# Substitutions in an antibody Fv against a HicA-family toxin

The target is an addiction module toxin of the HicA family.

Target sequence: MTKLPVVSGKDVIKALNRAGFYIHHQKGSHVTLRKKEDVKVRVVVPLHRVIKRGTLRSIIKDAGLSVEEFIELLRG

Starting Fv, numbered sequentially along each chain: VH: QVQLVQSGAEVKKPGSSVKVSCKASGGSFSKHAMHWVRQAPGQGLEWIGRILTGIDYTNYNQKFKGRATITADKSTSTAYMELSSLRSEDTAVYYCARLDYDGDTVKFYWGQGTLVTVSS VL: QIQLTQSPSSLSASVGDRVTITCSASSSIKYVYWYQQKPGKAPKAWIYYTSNLQSGVPSRFSGSGSGTDYTLTISSLQPEDFATYYCQQRDDLPFTFGGGTKVEIK

Structure prediction before any mutation:
Amino acid sequence: MTKLPVVSGKDVIKALNRAGFYIHHQKGSHVTLRKKEDVKVRVVVPLHRVIKRGTLRSIIKDAGLSVEEFIELLRG
Amino acid sequence: QVQLVQSGAEVKKPGSSVKVSCKASGGSFSKHAMHWVRQAPGQGLEWIGRILTGIDYTNYNQKFKGRATITADKSTSTAYMELSSLRSEDTAVYYCARLDYDGDTVKFYWGQGTLVTVSS
Amino acid sequence: QIQLTQSPSSLSASVGDRVTITCSASSSIKYVYWYQQKPGKAPKAWIYYTSNLQSGVPSRFSGSGSGTDYTLTISSLQPEDFATYYCQQRDDLPFTFGGGTKVEIK
């Protein structure tokens, strides 16, 4: 229902950093982030210039965010 | 339609604490962040912080870190801002605000404000 | 943190005048948000993402800018435009406001 913006993998990582995620490691073109306060929560972000909408929705879900919260983190 | 209704005005002594509430109606409380902003009499706006209610995560203006605590109760759709160790400089109207993002648009909702007066 | 400097801090103008308010950031930001506030009232969102008018904002208002320099323009000032206007950046924490520009009608 809520429309997703067009974003890069770097944009996604920046947004997640603002929600207490940190880069754990990178393997090829994929970055794994973990939640500082609960390291069991992990999210894998591909470093594409444009993230496919389905992939983006999966990342948001894995981060435990609503779409609206993710856009908040992205846009302020 | 979203409405944000805040608790009533408070008069506090220096060194005490205040906890302001902001009750949201109209749904989607857990999908959106709640922001807190204050305005001292005759002065500009100052951002205090926000809570991402879905993941229970907060960002604070560094100026208030250690004194401000922002929380949310999903079961009552209510956000709270507590400010401790009050000083006269904390006299201000405190606002809650919510931004409802949808793609490239955003809708803003503001509470009516809560006057907190700190005097001896 | 990113500081926003608004100019002028206050101005007085006649109905029909073109009014320009500036907002300068201490480092590059992607967007600015503008708010209108009348005495005794909560702020109202006015312009988001630099140039997009909120619903109900008259078309005489416009916003522009990029990098560090942003403007809000009123093409033909009306009596109801008496207010204080604030810019805000939401690009970097903490989300800072400009000091405000008070617009008075002569």

All structures and binding changes described here are computational predictions, not laboratory observations.

## 1. Histidine at VH 52

The first variant puts histidine in place of VH Leu52, a CDR-H2 residue that rests against the target's helical Glu69 and Leu73. Under this substitution, predicted affinity holds steady, and the starting design remains the incumbent, the best design so far.

Histidine keeps only the Leu73 contact. Target Glu72 loses its bonds to VH His35 and Arg50 but gains one to the backbone of VH Ala33, so gains and losses may roughly cancel.

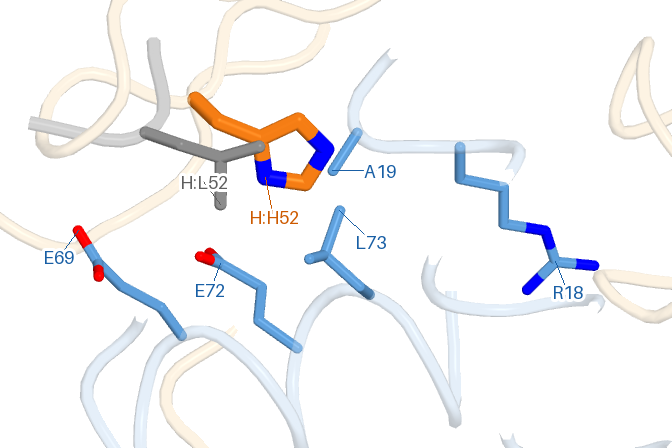
Histidine (orange) in place of VH Leu52 (gray), with target residues including Glu69, Glu72 and Leu73 in blue. In every panel, a dashed line is a polar contact in that particular model; some don't hold up in repeat predictions, and the text doesn't count them.

## 2. Glutamine at VL 91

Glutamine goes in place of VL Asp91 in CDR-L3, whose backbone hydrogen-bonds to target Arg18. The variant's computed affinity decreases relative to the incumbent, so aspartate stays.

The backbone bond survives, and the contacts do not explain the decline. One possibility is that aspartate's negative charge attracts the arginine even without a direct salt bridge.

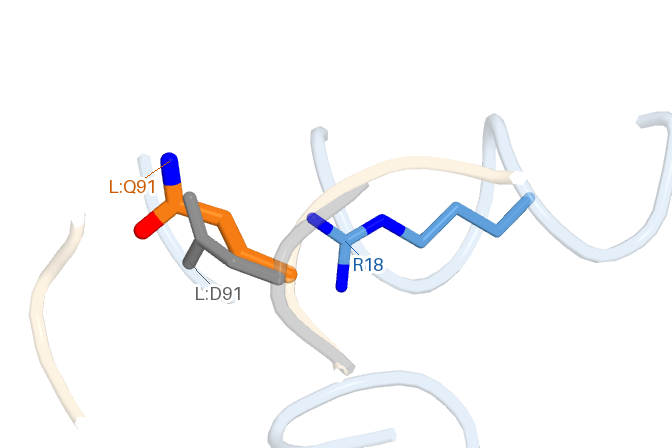
Glutamine in place of VL Asp91, with target Arg18.

## 3. Lysine at VH 50, serine at VH 103

This variant has lysine in place of VH Arg50 in CDR-H2 and serine in place of VH Gly103 in CDR-H3. The arginine lies against target Glu72 in a salt bridge, while the glycine bonds backbone to backbone with target Lys3. Introduced together, the substitutions are a large setback for predicted binding and are dropped.

Lysine keeps the salt bridge but not the close packing, and serine only grazes target Thr2 and Lys3. VH Leu52 and Gly54 also lose hold of target Glu69. Either arginine's broad tip or glycine's flexibility could be what is missing.

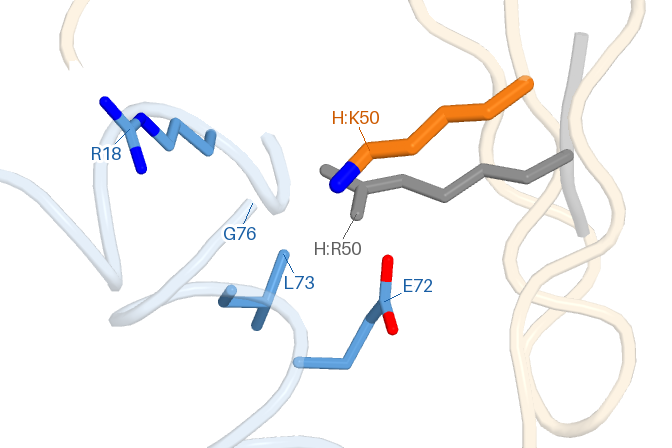
Lysine in place of VH Arg50, with target Arg18, Glu72, Leu73 and Gly76.

## 4. Asparagine at VH 101

Next comes asparagine in place of VH Tyr101 in CDR-H3. The tyrosine spreads across target Ile71, Glu72, Arg75 and Gly76, and hydrogen-bonds to the Gly76 backbone. Edited this way, the binder is expected to bind less strongly, so tyrosine stays.

Asparagine reaches only Ile71, and VH Asp104 switches its salt bridge from target Arg75 to Lys3. New polar contacts nearby apparently cannot replace the ring's broad coverage of the helix.

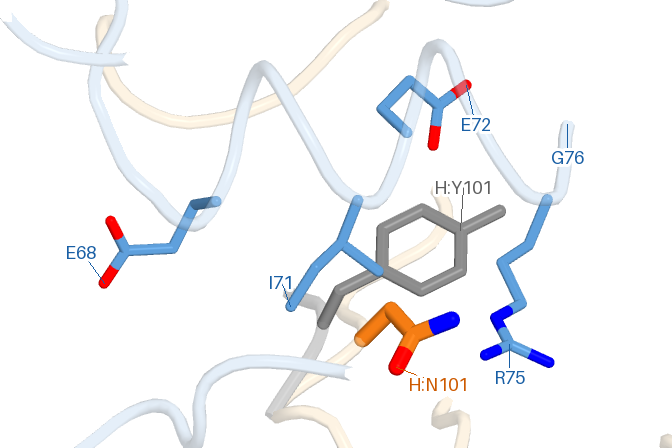
Asparagine in place of VH Tyr101, with target Ile71, Glu72, Arg75 and Gly76.

## 5. Asparagine at VH 31

Here asparagine stands in place of VH Lys31 in CDR-H1. The lysine leans on target Ser66 and Glu68, and its backbone bonds to target Ser66 and Glu69. Under this substitution, modelled affinity goes down, and the incumbent stands.

Asparagine holds Ser66 but loses both glutamates. A long, positive side chain probably suits this acidic stretch better than a short, neutral one.

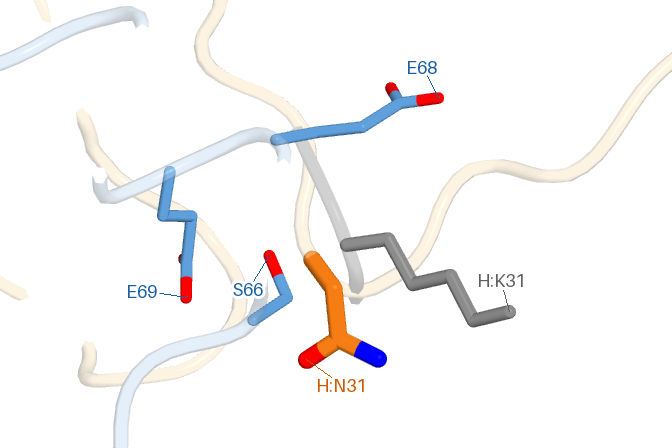
Asparagine in place of VH Lys31, with target Ser66, Glu68 and Glu69.

## 6. Tyrosine at VH 102

Tyrosine goes in place of VH Asp102, a CDR-H3 residue that only brushes target Met1, Thr2 and Lys3. The variant's predicted affinity increases, and it becomes the incumbent.

The tyrosine finds no lasting partner on the target, and the salt bridge from VH Asp104 to target Arg75 disappears. These contacts do not account for the gain.

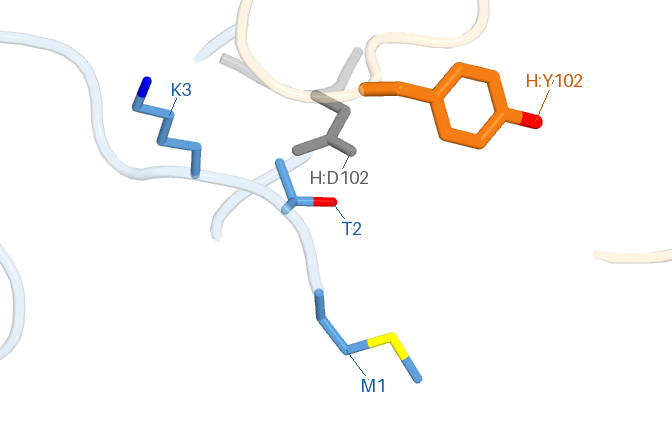
Tyrosine in place of VH Asp102, with target Met1, Thr2 and Lys3.

## 7. Arginine at VH 30, serine at VL 90

This variant combines arginine in place of VH Ser30 in CDR-H1 with serine in place of VL Arg90 in CDR-L3. Ser30 hardly reaches target Glu69, whereas Arg90 sits against the target's terminal Gly76 and bonds to its backbone. In this binder, the pair is a severe setback for computed binding and is discarded.

VH Arg30 makes no stable contact. VL Ser90 still touches Gly76 and bonds to target Arg18 and Arg75, but Arg75 loses VH Tyr101 and VL Tyr33. Removing a positive charge near the target's C-terminus may be costly, although neither substitution is tested alone.

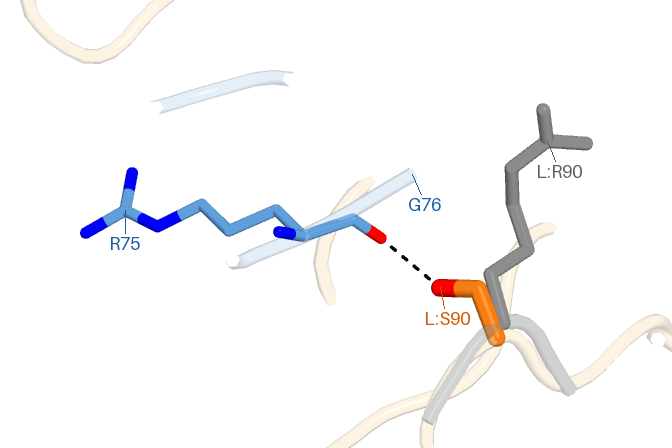
Serine in place of VL Arg90, with target Arg75 and Gly76.

## 8. Valine at VL 49

Valine is tried in place of VL Tyr49 in CDR-L2, which in the incumbent lies against target Arg75 and hydrogen-bonds to it. With this change, the binder is predicted to bind less strongly, so valine is not kept.

It makes no persistent contact with the target. The small, branched side chain is probably too short to reach the arginine as a ring can.

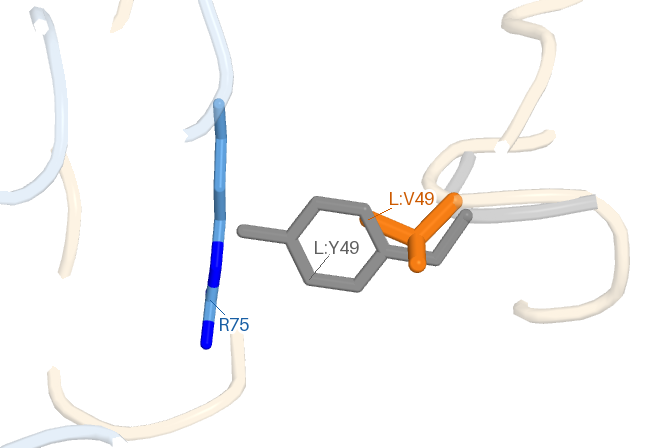
Valine in place of VL Tyr49, with target Arg75.

## 9. Serine at VH 33, asparagine at VH 50

Serine in place of VH Ala33 in CDR-H1 accompanies asparagine in place of VH Arg50. Both original residues meet target Glu72, the alanine by packing and the arginine through a salt bridge and a bond to its backbone. Under these substitutions, predicted affinity falls sharply, and neither is carried forward.

No reliable bound arrangement emerges, so the new contacts are unknown. Losing the charge pairing with Glu72 is a plausible cause, but the serine may contribute.

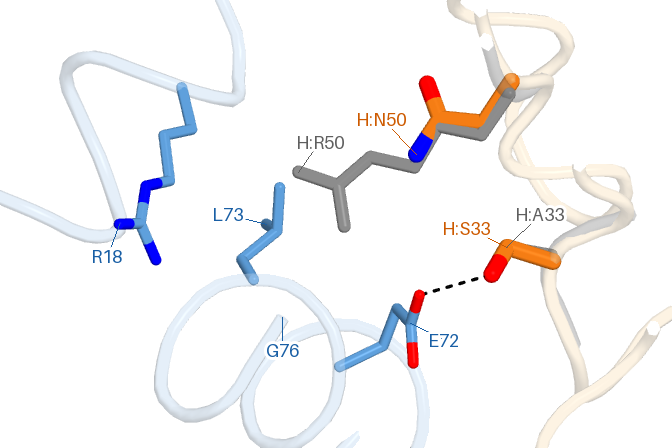
Asparagine in place of VH Arg50 and serine in place of VH Ala33, with target Arg18, Glu72, Leu73 and Gly76.

## 10. Histidine at VH 54

Histidine goes in place of VH Gly54 in CDR-H2, which now makes only glancing contact with target Glu69. The variant's computed affinity rises above the incumbent's, and VH His54 is carried forward alongside Tyr102.

Histidine hydrogen-bonds to the backbones of target Gly64 and Ser66 and nestles against Ser66 and Glu69, while its own backbone bonds to Glu69. VH Lys31 also regains contact with target Ser66 and Glu68. A polar side chain likely helps by engaging a target loop that glycine cannot reach.

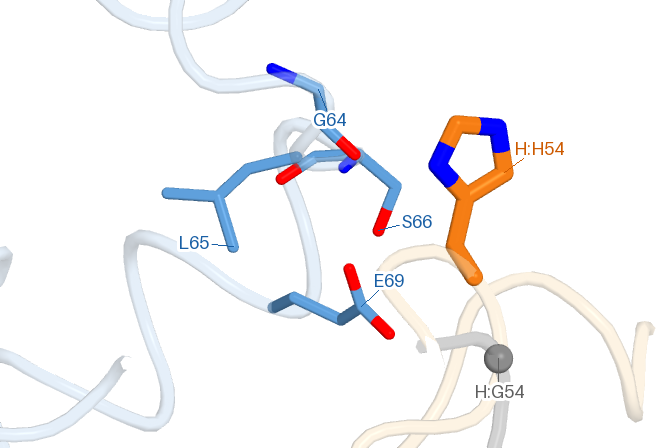
Histidine in place of VH Gly54, with target Gly64, Leu65, Ser66 and Glu69.

## 11. Isoleucine at VH 50, arginine at VH 57

Within CDR-H2, this variant has isoleucine in place of VH Arg50, the salt-bridge partner of target Glu72, and arginine in place of VH Tyr57, which covers target Ala19 and Gly20. Introduced into the incumbent, they are a major setback for modelled binding and are set aside.

Arg57 preserves the tyrosine's contacts, adding a salt bridge to target Glu37 and a bond to the backbone of target Arg18. Ile50 touches Glu72 but cannot balance its charge. Every variant lacking VH Arg50 fares much worse, which suggests that it matters, though each also carries another substitution.

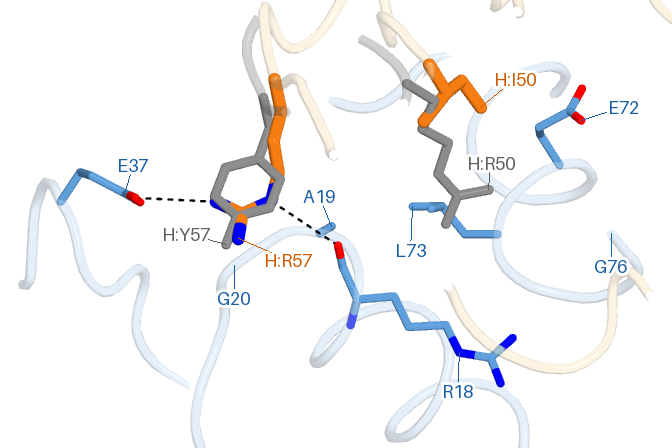
Arginine in place of VH Tyr57 and isoleucine in place of VH Arg50, with target Arg18, Ala19, Gly20, Glu37 and Glu72.

## 12. Aspartate at VH 102

Aspartate returns in place of VH Tyr102, which has no settled contact with the target. So edited, the binder is expected to bind about as strongly, and the incumbent keeps its tyrosine.

Aspartate and VH Gly103 bond to the backbone of target Lys3, and VH Asp104 again pairs with target Arg75. Meanwhile, VL Arg90 loses a salt bridge to target Glu72. Tyrosine's earlier advantage is not evident with VH His54 present, so its value may depend on context.

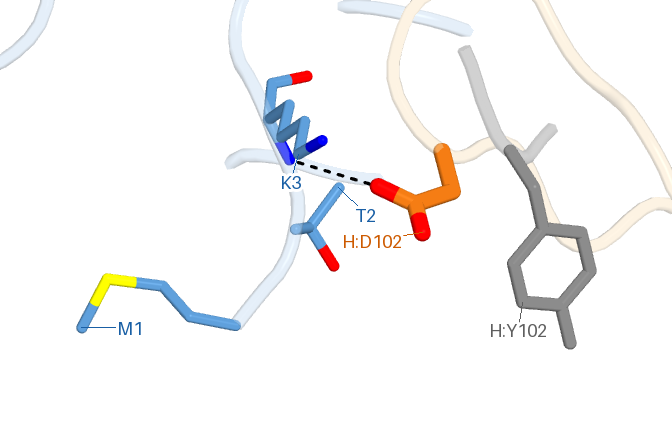
Aspartate in place of VH Tyr102, with target Met1, Thr2 and Lys3.

## 13. Proline at VH 99

Proline goes in place of VH Leu99, a CDR-H3 residue that just skims target Glu72. Under this substitution, predicted affinity is essentially unchanged, and leucine stays.

Proline's contact is equally slight. VH Asp104 gains a salt bridge to target Arg75 as VL Arg90 loses its bridge to Glu72, perhaps an even trade.

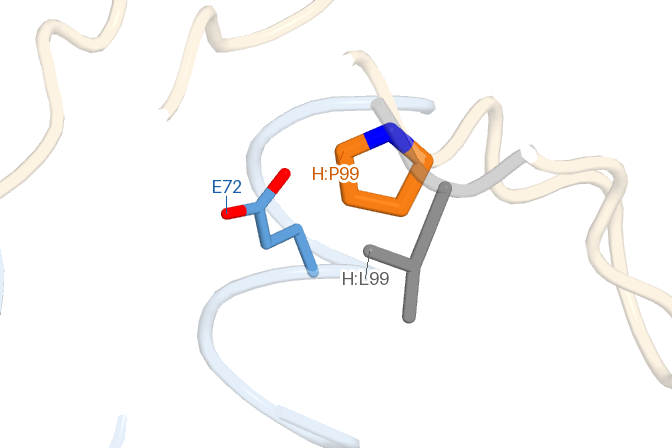
Proline in place of VH Leu99, with target Glu72.

## 14. Leucine at VH 33, tryptophan at VH 99

This variant puts leucine in place of VH Ala33 and tryptophan in place of VH Leu99. Ala33 sits against target Glu72, which Leu99 scarcely meets. Computed affinity decreases relative to the incumbent, and both substitutions are dropped.

The new residues meet Glu72 much as before, but the acidic VH Asp100 now lies close to it, and contacts with target Glu68 and Glu69 are lost. Added bulk at either position may shift the fit.

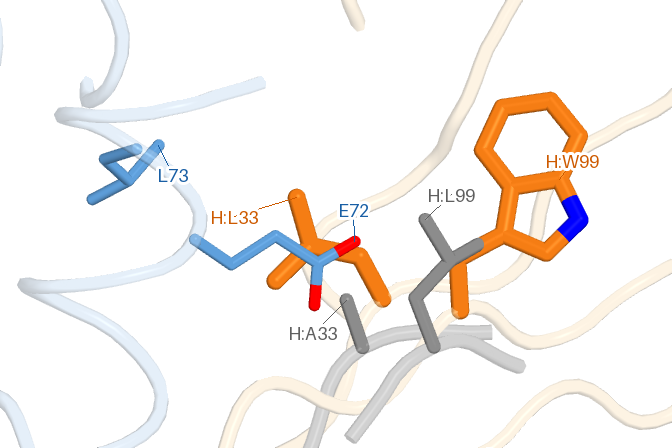
Leucine in place of VH Ala33 and tryptophan in place of VH Leu99, with target Glu72 and Leu73.

## 15. Serine at VH 54, histidine at VL 49

Serine in place of VH His54 comes with histidine in place of VL Tyr49. His54 engages target Gly64, Ser66 and Glu69, while Tyr49 by now only brushes target Arg75. Introduced together, they improve predicted binding, and this variant becomes the incumbent.

Serine keeps the bonds to Gly64 and Glu69 and adds a side-chain hydrogen bond to Glu69. VL His49 settles against Arg75, which regains its salt bridge with VH Asp104. The smaller polar residues may fit more closely, but their contributions cannot be separated.

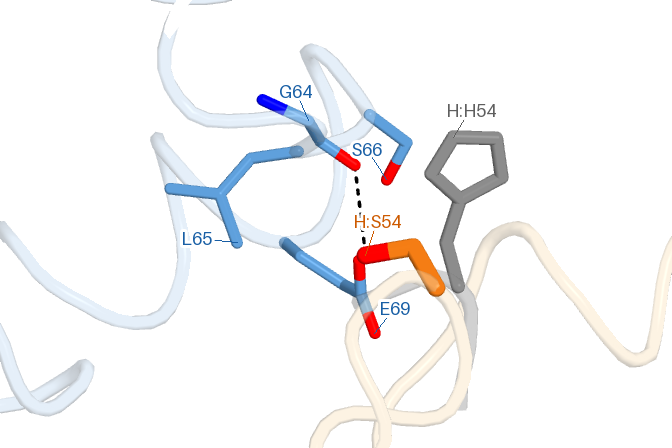
Serine in place of VH His54, with target Gly64, Leu65, Ser66 and Glu69.

## 16. Phenylalanine at VH 99

Phenylalanine goes in place of VH Leu99, which lightly touches target Glu72 and Gly76. With this substitution, the binder is predicted to bind about as strongly, so the incumbent stands.

The ring only grazes Glu72, and VL Tyr33 loses its bond to the backbone of target Arg75. As with proline, the result suggests a position that contributes little directly.

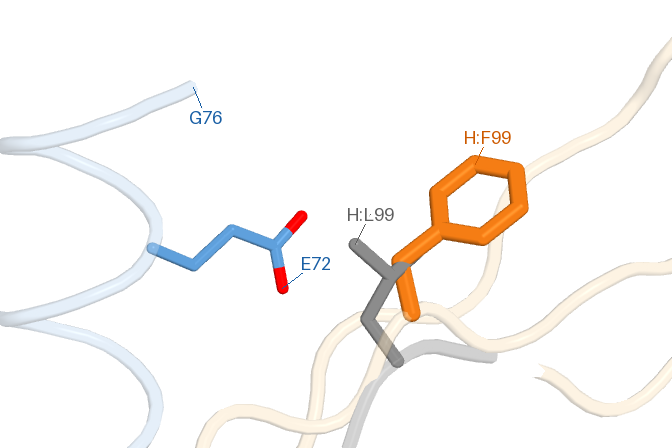
Phenylalanine in place of VH Leu99, with target Glu72 and Gly76.

## The resulting design and what the predictions favor

The best design overall has serine in place of VH Gly54, tyrosine in place of VH Asp102 and histidine in place of VL Tyr49. Its predicted binding is far better than the starting design's, and its interface is modelled with confidence.

Final sequence: VH: QVQLVQSGAEVKKPGSSVKVSCKASGGSFSKHAMHWVRQAPGQGLEWIGRILTSIDYTNYNQKFKGRATITADKSTSTAYMELSSLRSEDTAVYYCARLDYYGDTVKFYWGQGTLVTVSS VL: QIQLTQSPSSLSASVGDRVTITCSASSSIKYVYWYQQKPGKAPKAWIYHTSNLQSGVPSRFSGSGSGTDYTLTISSLQPEDFATYYCQQRDDLPFTFGGGTKVEIK

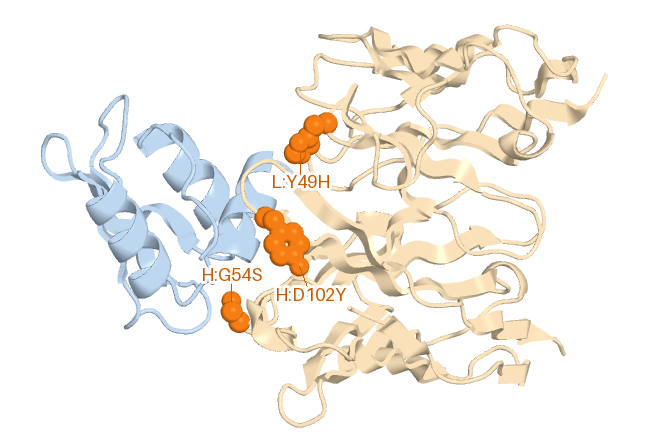
The final complex, with the target in pale blue, the binder in pale orange and side chains that differ from the start as orange spheres.

The predictions favor positive side chains facing the target's acidic helix: VH Lys31 near Glu68, and VH Arg50 and VL Arg90 at Glu72, where VH His35 adds a hydrogen bond. The case for both arginines rests on paired substitutions. Around target Arg75, rings are favored, with tyrosine at VH 101 and histidine or tyrosine at VL 49.

At VH 54, the preference is for a hydrogen-bonding side chain, serine or histidine, that reaches the target's backbone at Gly64. Nearby, VH Leu52, Ile55 and Tyr57 supply nonpolar packing around target Ala19, Leu65 and Leu73. VH 99 tolerates proline or phenylalanine without gain, and tyrosine's benefit at VH 102 appears conditional.

The predictions argue against replacing the rings at VH 101 and VL 49 with short side chains, neutralizing VH Lys31 or VL Asp91, and enlarging VH 33 and 99 together. The steepest predicted losses come in variants that give up VH Arg50 or VL Arg90, even when new contacts form elsewhere.